The target is a lipoyl-binding domain-containing protein from the Terrabacteria group: MTEIIVPSLGMSGMDVTITAWFKEEGDAVEKGEPLFEITTEKLNQEIESPESGVLKKICKKEGDTAAVGELIAIIE

The starting binder is an 85-residue helical minibinder: SEEERREAVRAAREIKERLRELGRLIREHGLEHLAKASRKIRSLRAYIERVIRKATAEKLRAAVERARRMVGRIRRAVEEAIRAQ

Folding the sequences together gives this model.
């Protein structure tokens, strides 16, 4: 089980917004494959899967905000 | 409107064609070491196909805009790899 969390990008106290999901729940994913895009006032970044597996659960959907360290998704 | 959606679909199909061409370039130039670019190409093609089928015109336009940025980055990486050969 791999938890995908909001990464610490040197930002303090700033939430990110999930602006797009490139995969759906139940999809197979490969290590290095883009999963979703996050945006702040200062950056726009694609987050890649750290492991191969199945995208089992999406906890934060397009349009949601999340704080650093919050759970976004689960890969198994 | 349906007219706005058809325009966005055409733009999305153009992006799919550009992704197909980039995939072809990777194969033709023996750039298999660009595994990340190949994965991004496949993922983005699947994403665009899904959005064409399911999204409203407005959401489709946003996806097209996002995809154009990603295609630009992929194209630059491919061009640099060809130049380095």
């Amino acid at each position: 089980m791999t938890e995908i969390i909001v990464p610490s990008l040197g930002m303090s106290g700033m939430d990110v917004t999930i602006t797009a999901w490139f995969k759906e729940e139940g999809d197979a994913v490969e290590k290095g494959e883009p999963l979703f895009e996050i945006t702040t006032e200062k950056l726009n970044q694609e987050i890649e899967s750290p492991e191969s597996g199945v995208l089992k659960k999406i906890c934060k959907k397009e349009g949601d905000t999340a704080a650093v360290g919050e759970l976004i998704a689960i890969i198994e | 409107s349906e007219e706005e959606r058809r325009e966005a679909v055409r733009a999305a199909r153009e992006i799919k064609e550009r992704l197909r061409e980039l995939g072809r370039l990777i194969r033709e130039h023996g750039l298999e070491h660009l595994a990340k670019a190949s994965r991004k190409i496949r993922s983005l093609r699947a994403y665009i196909e899904r959005v064409i089928r399911k999204a409203t015109a407005e959401k489709l336009r946003a996806a097209v805009e996002r995809a154009r940025r990603m295609v630009g980055r992929i194209r630059r990486a491919v061009e640099e790899a060809i130049r380095a050969q």

The site spans target strand residues T19, A20, W21, E37, E46 and E48 and loop residues including F22, E24 and E30 to P34. It combines a hydrophobic patch (W21, F22, P34) with many glutamates, and the binder faces it with helices 2 and 3. Every complex here is a computer model, so the binding outcomes are predictions, not measurements. Each step makes substitutions in the baseline, the best binder so far.

R66E/R73Q is predicted to weaken binding. On helix 3, R66 pairs with target E37 and rests against A20 and F22, while R73 pairs with target E46. The variant has no reliable pose, but reversing one charge and removing another plausibly suits this acidic surface poorly.

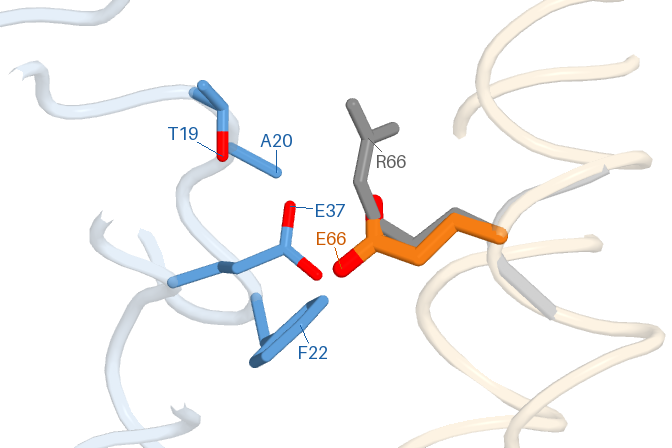
R66E is overlaid on the baseline pose near target T19, A20, F22 and E37, with the old side chain gray, the new one orange and target residues blue. Only one of the repeated predictions is pictured each time, with dashes for its possible hydrogen bonds; a bond that most other predictions lack is treated as absent in the text.

With R42G/Y47T, predicted binding is reduced. These helix 2 positions supply a salt bridge to target E30 and a ring against target W21 and F22. The variant's placement is uncertain, though glycine cannot form that bridge and threonine offers much less surface than tyrosine.

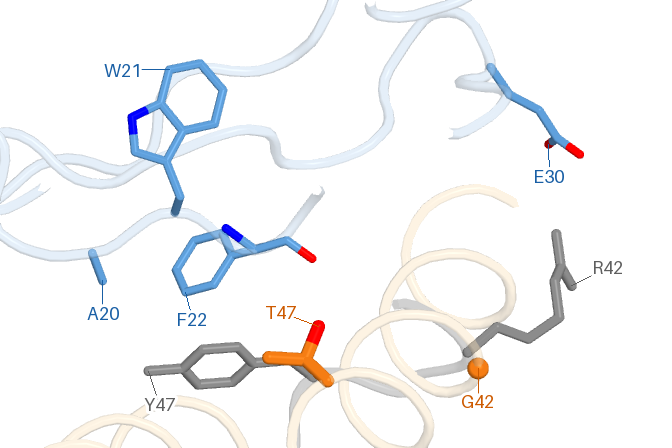
R42G and Y47T are overlaid on the baseline pose near target W21, F22 and E30.

R39F/R73H is expected to reduce affinity. Binder R39 pairs with target E30 and hydrogen-bonds to the K31 backbone. Phenylalanine can do neither, and a short, mostly neutral histidine is a doubtful partner for target E46. Without a dependable pose, either could be responsible.

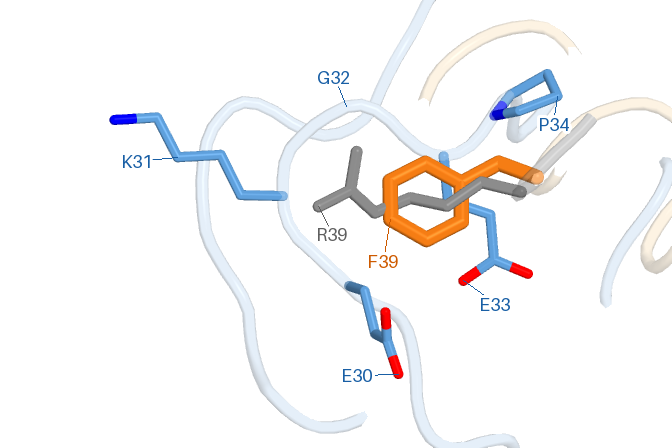
R39F is shown beside target residues E30 to P34.

K40H/M70G also lowers predicted affinity. Binder K40 lies against target P34 and pairs with E48, while M70 touches target F22 and E46. The new arrangement is unresolved, but lost charge, lost packing and glycine's tendency to loosen helices could all contribute.

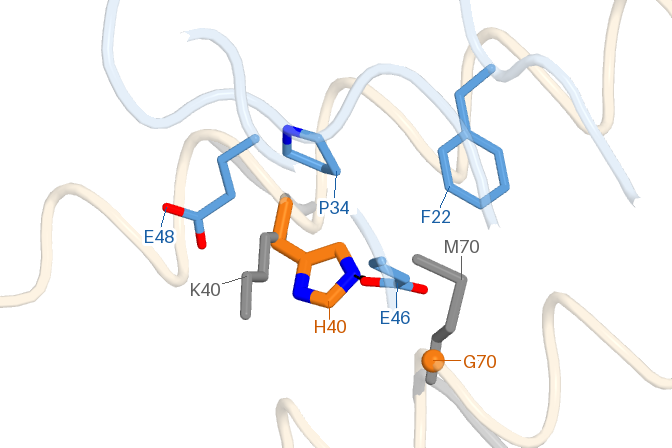
K40H and M70G are shown with target F22, P34, E46 and E48.

For R42K/K59N, predicted binding is reduced, and no trustworthy pose emerges. Binder K59 has no consistent target contact, which directs suspicion toward R42. Lysine keeps the charge but may meet target E30 less well than arginine's longer, branched end, although an indirect effect of N59 remains possible.

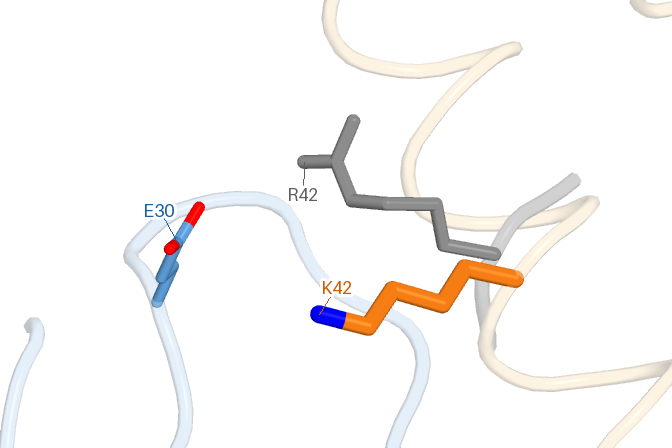
R42K is shown with target E30.

R6A/V78I leaves predicted binding essentially unchanged. Neither position, on helices 1 and 3 respectively, regularly touches the target. This variant also lacks a reliable pose, so uncertain placement alone need not mean a worse outcome. The starting design remains the baseline.

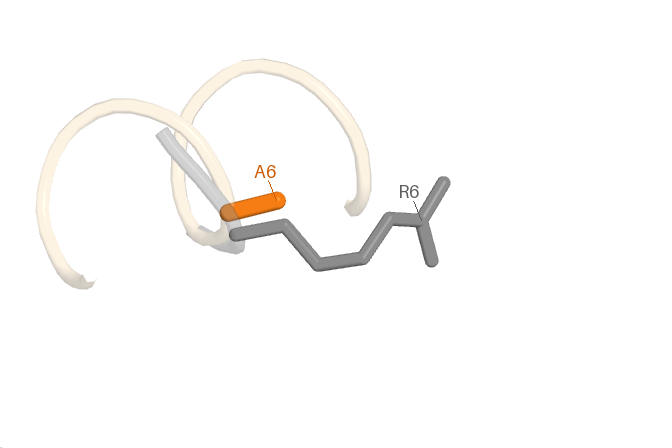
R6A is shown, with no target residue close enough to draw.

K40R/S43T is expected to enhance affinity greatly. R40 keeps the lysine's contacts with target P34 and E48 and also reaches E46. T43 preserves serine's hydrogen bond to target E33 and its contact with P34 while adding F22, presumably thanks to the extra methyl group. Binder R39 also settles against target G32. Both substitutions seem to extend existing interactions, though their shares cannot be separated, and both enter the baseline.

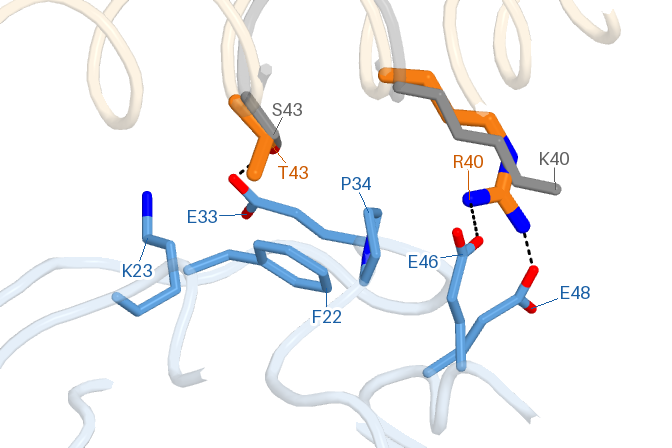
K40R and S43T are shown with target F22, E33, P34, E46 and E48.

T43F/M70N is predicted to weaken binding sharply. The pose is uncertain, but phenylalanine lacks the hydroxyl that binds target E33 and may be too bulky beside F22 and P34. Asparagine also shortens the side chain that reaches target F22 and E46 from helix 3.

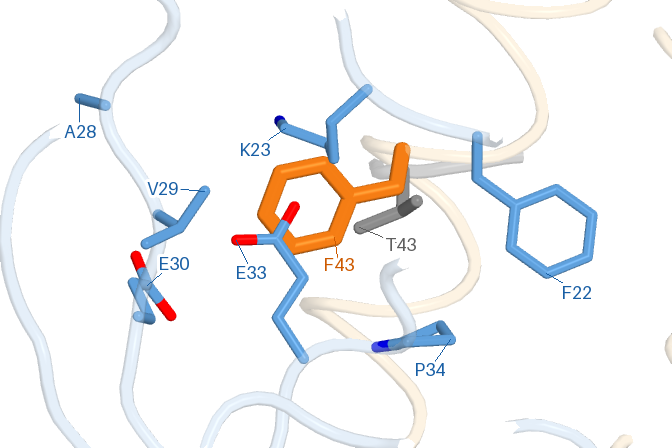
T43F is overlaid on the baseline pose near target F22, E33 and P34.

With R66M/R69A, predicted binding is greatly reduced. Both arginines pair with target E37, and in this baseline R66 also hydrogen-bonds to the target T19 backbone. No pose is well supported; methionine might retain some packing, but neither replacement can supply those polar interactions.

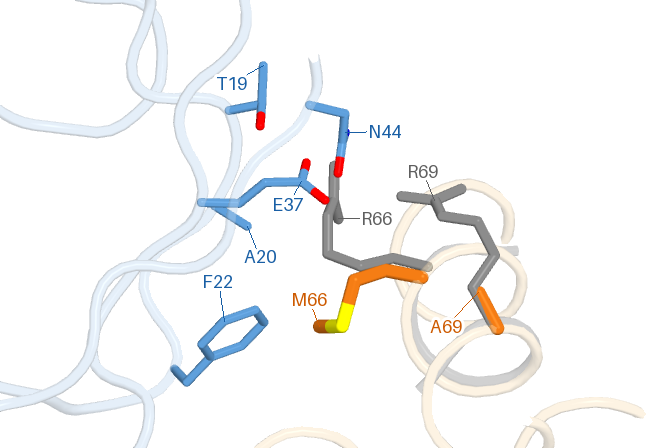
R66M and R69A are overlaid on the baseline pose near target T19, A20, F22 and E37.

Y47W/R66Y is expected to reduce affinity substantially, and the variant cannot be placed reliably. Tryptophan may fit against target W21 and F22 less well than tyrosine does, while Y66 gives up the charge facing target E37.

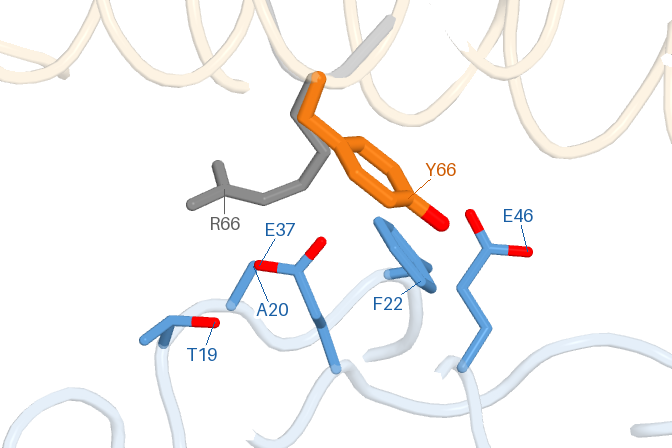
R66Y is overlaid on the baseline pose near target A20, F22, E37 and E46.

R39L/M70K is predicted to strengthen binding. L39 still lies against target E30, G32 and E33, despite losing arginine's hydrogen bond to the K31 backbone. K70 keeps methionine's contact with target F22 and adds salt bridges to E37 and E46, while binder R69 and R73 lose theirs to those same glutamates. One well-placed lysine apparently takes over their role, although the gain belongs to the pair of substitutions. Both are carried forward.

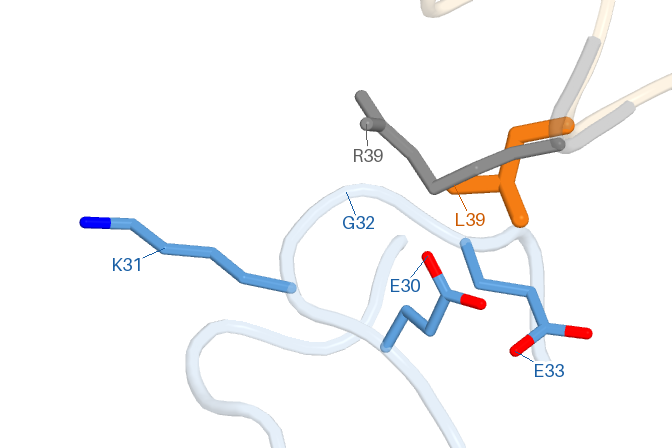
R39L is shown with target E30, K31, G32 and E33.

R42Q/R50K brings a large drop in predicted affinity and no dependable pose. Glutamine removes the charge facing target E30. Binder R50, on helix 2, both lies against and pairs with target E24, and lysine may not reproduce that geometry.

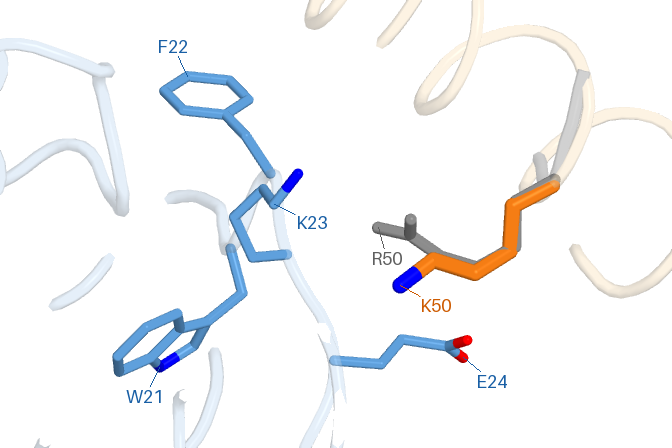
R50K is overlaid on the baseline pose near target W21, F22, K23 and E24.

For Y47L/K70H, predicted binding is strongly reduced. The complex is unresolved, but leucine lacks the flat ring that meets target W21 and F22, and histidine probably lacks the reach and charge to link target E37 and E46.

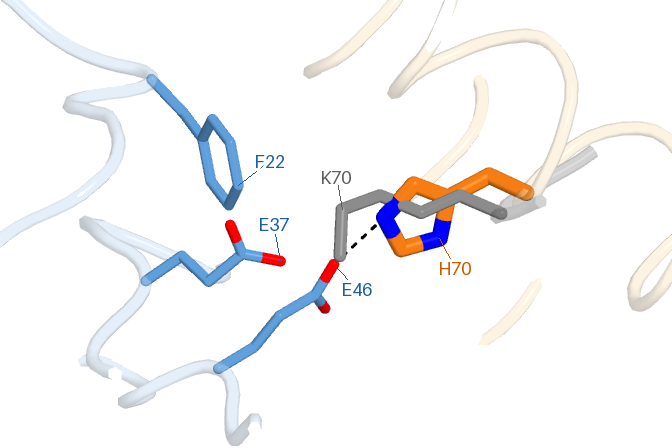
K70H is shown with target F22, E37 and E46.

R50F/K70N is expected to reduce affinity markedly. Both positions lose a positive charge, one facing target E24 and the other E37 and E46. That is a reasonable explanation, though there is no reliable pose to confirm it.

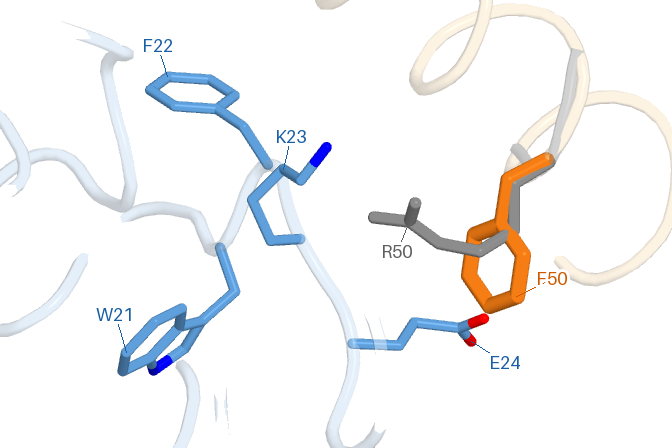
R50F is overlaid on the baseline pose near target W21, F22, K23 and E24.

L39P/K70L is predicted to weaken binding considerably. The binder adopts a different pose, in which P39 loses leucine's contacts with target E30, G32 and E33, possibly because proline distorts helix 2. L70 still touches target F22 but cannot form lysine's salt bridges.

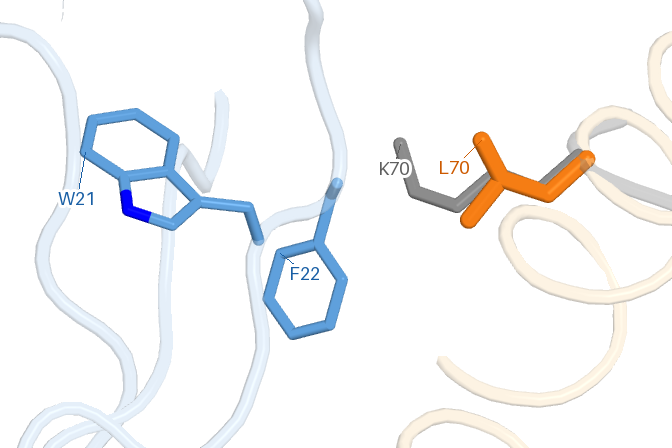
K70L is shown near target W21 and F22, with the old binder laid onto the new pose.

With Y47I/R50W, predicted binding is greatly reduced, and placement is again uncertain. Branched isoleucine may cover target W21 and F22 poorly, while tryptophan puts uncharged bulk where arginine pairs with target E24.

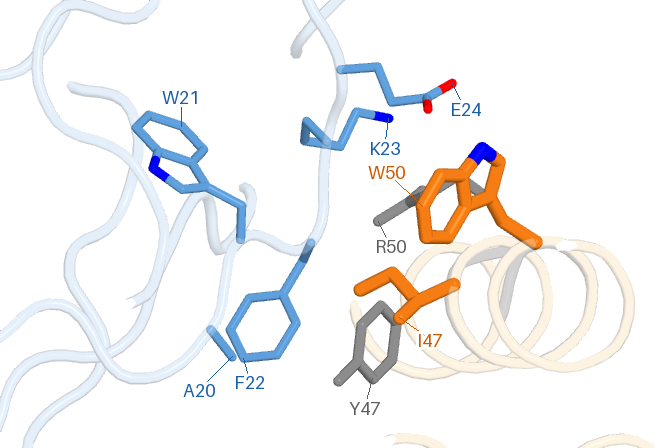
Y47I and R50W are overlaid on the baseline pose near target W21, F22 and E24.

L44F/A67L is expected to enhance affinity. On helix 2, L44 has no lasting target contact, whereas F44 reaches target F22 and P34, and binder K70 no longer touches F22. Position 67, on helix 3, stays clear of the target as either residue. The new ring is the likelier source of the gain, though L67 could help through the binder's own packing. Both join the baseline.

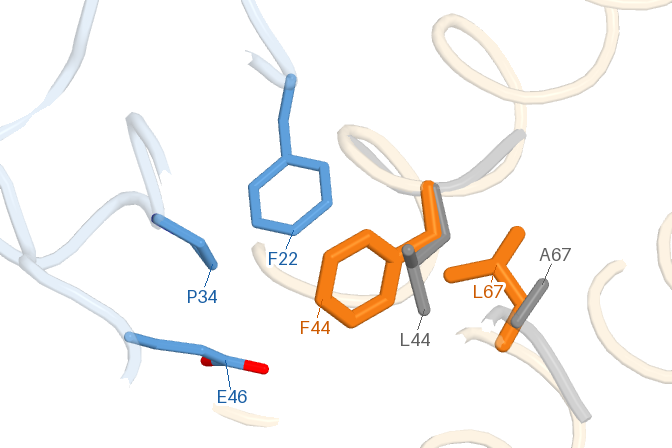
L44F and A67L are shown with target F22, P34 and E46.

R42A/R50E lowers predicted affinity steeply. Alanine cannot pair with target E30, and glutamate sets a negative charge opposite target E24. Lost attraction and added repulsion are plausible causes, although no pose is well supported.

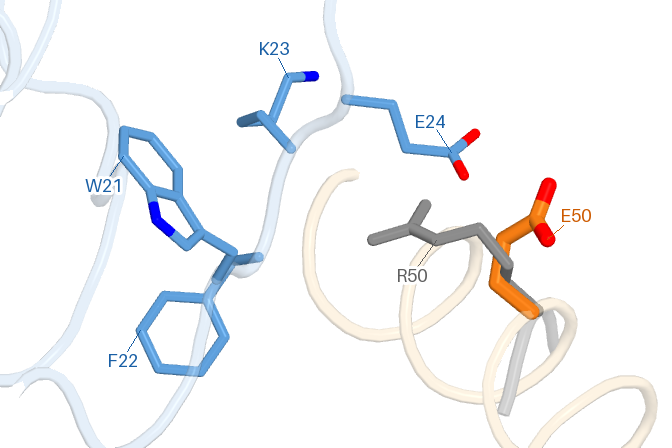
R50E is overlaid on the baseline pose near target W21, F22, K23 and E24.

K36Y/K54R is predicted to weaken binding greatly. On helix 2, Y36 loses lysine's salt bridge to target E48 and finds no stable replacement, while R54 keeps the bridge to target E24. Binder R40 regains target E48 and T43 regains F22, contacts absent from the current baseline, but F44 leaves target P34 and R66 stops packing against target F22 and E37. Losing K36 may unsettle the interface, although neither substitution is tested alone.

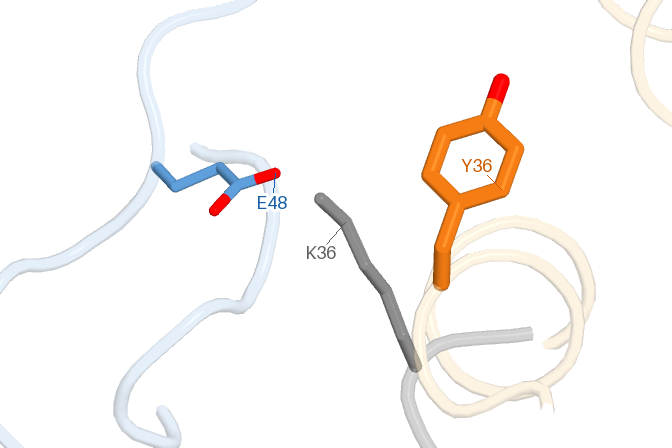
K36Y is shown with target E48.

The best design overall carries R39L/K40R/S43T/L44F/A67L/M70K. Its interface is modeled with confidence, and its predicted binding is greatly improved over the start: SEEERREAVRAAREIKERLRELGRLIREHGLEHLAKASLRIRTFRAYIERVIRKATAEKLRAAVERLRRKVGRIRRAVEEAIRAQ

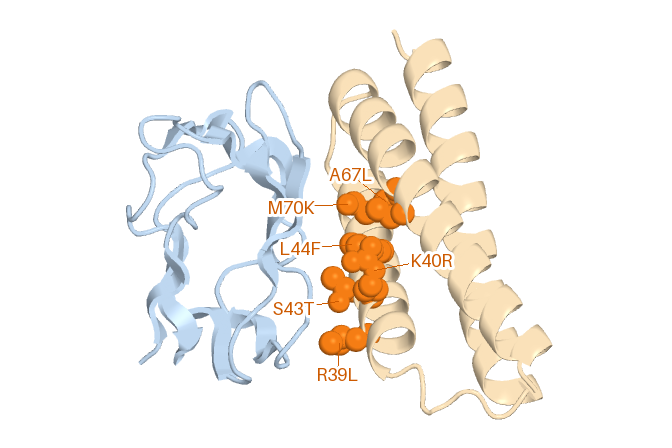
The final complex shows the target in pale blue and the binder in pale orange, with side chains that differ from the start as orange spheres.

For this target, the predictions favor a compact hydrophobic center surrounded by long, positively charged side chains. At the center, binder Y47 meets target W21 and F22, F44 meets F22 and P34, and the small T43 touches P34 while hydrogen-bonding to E33. Leucine suffices at binder position 39, against the target's E30 to E33 loop.

Around that center, the favored binder-to-target pairings are K36 with E48, R40 with E46, R42 with E30, R50 and K54 with E24, R66 with E37, and K70 with E37 and E46. R66 also packs against target A20 and F22 and binds the T19 backbone. Placement appears to matter more than charge alone, since the modeled interface improves even as binder R69 and R73 lose their salt bridges.

The predictions argue against acidic residues facing these glutamates, removing the charge at binder position 36 or 70, replacing R42, Y47, R50 or R66, adding bulk at 43, and putting glycine or proline into the contacting helices. Because the substitutions all come in pairs, and many variants have no reliable pose, each preference for a single position remains an inference.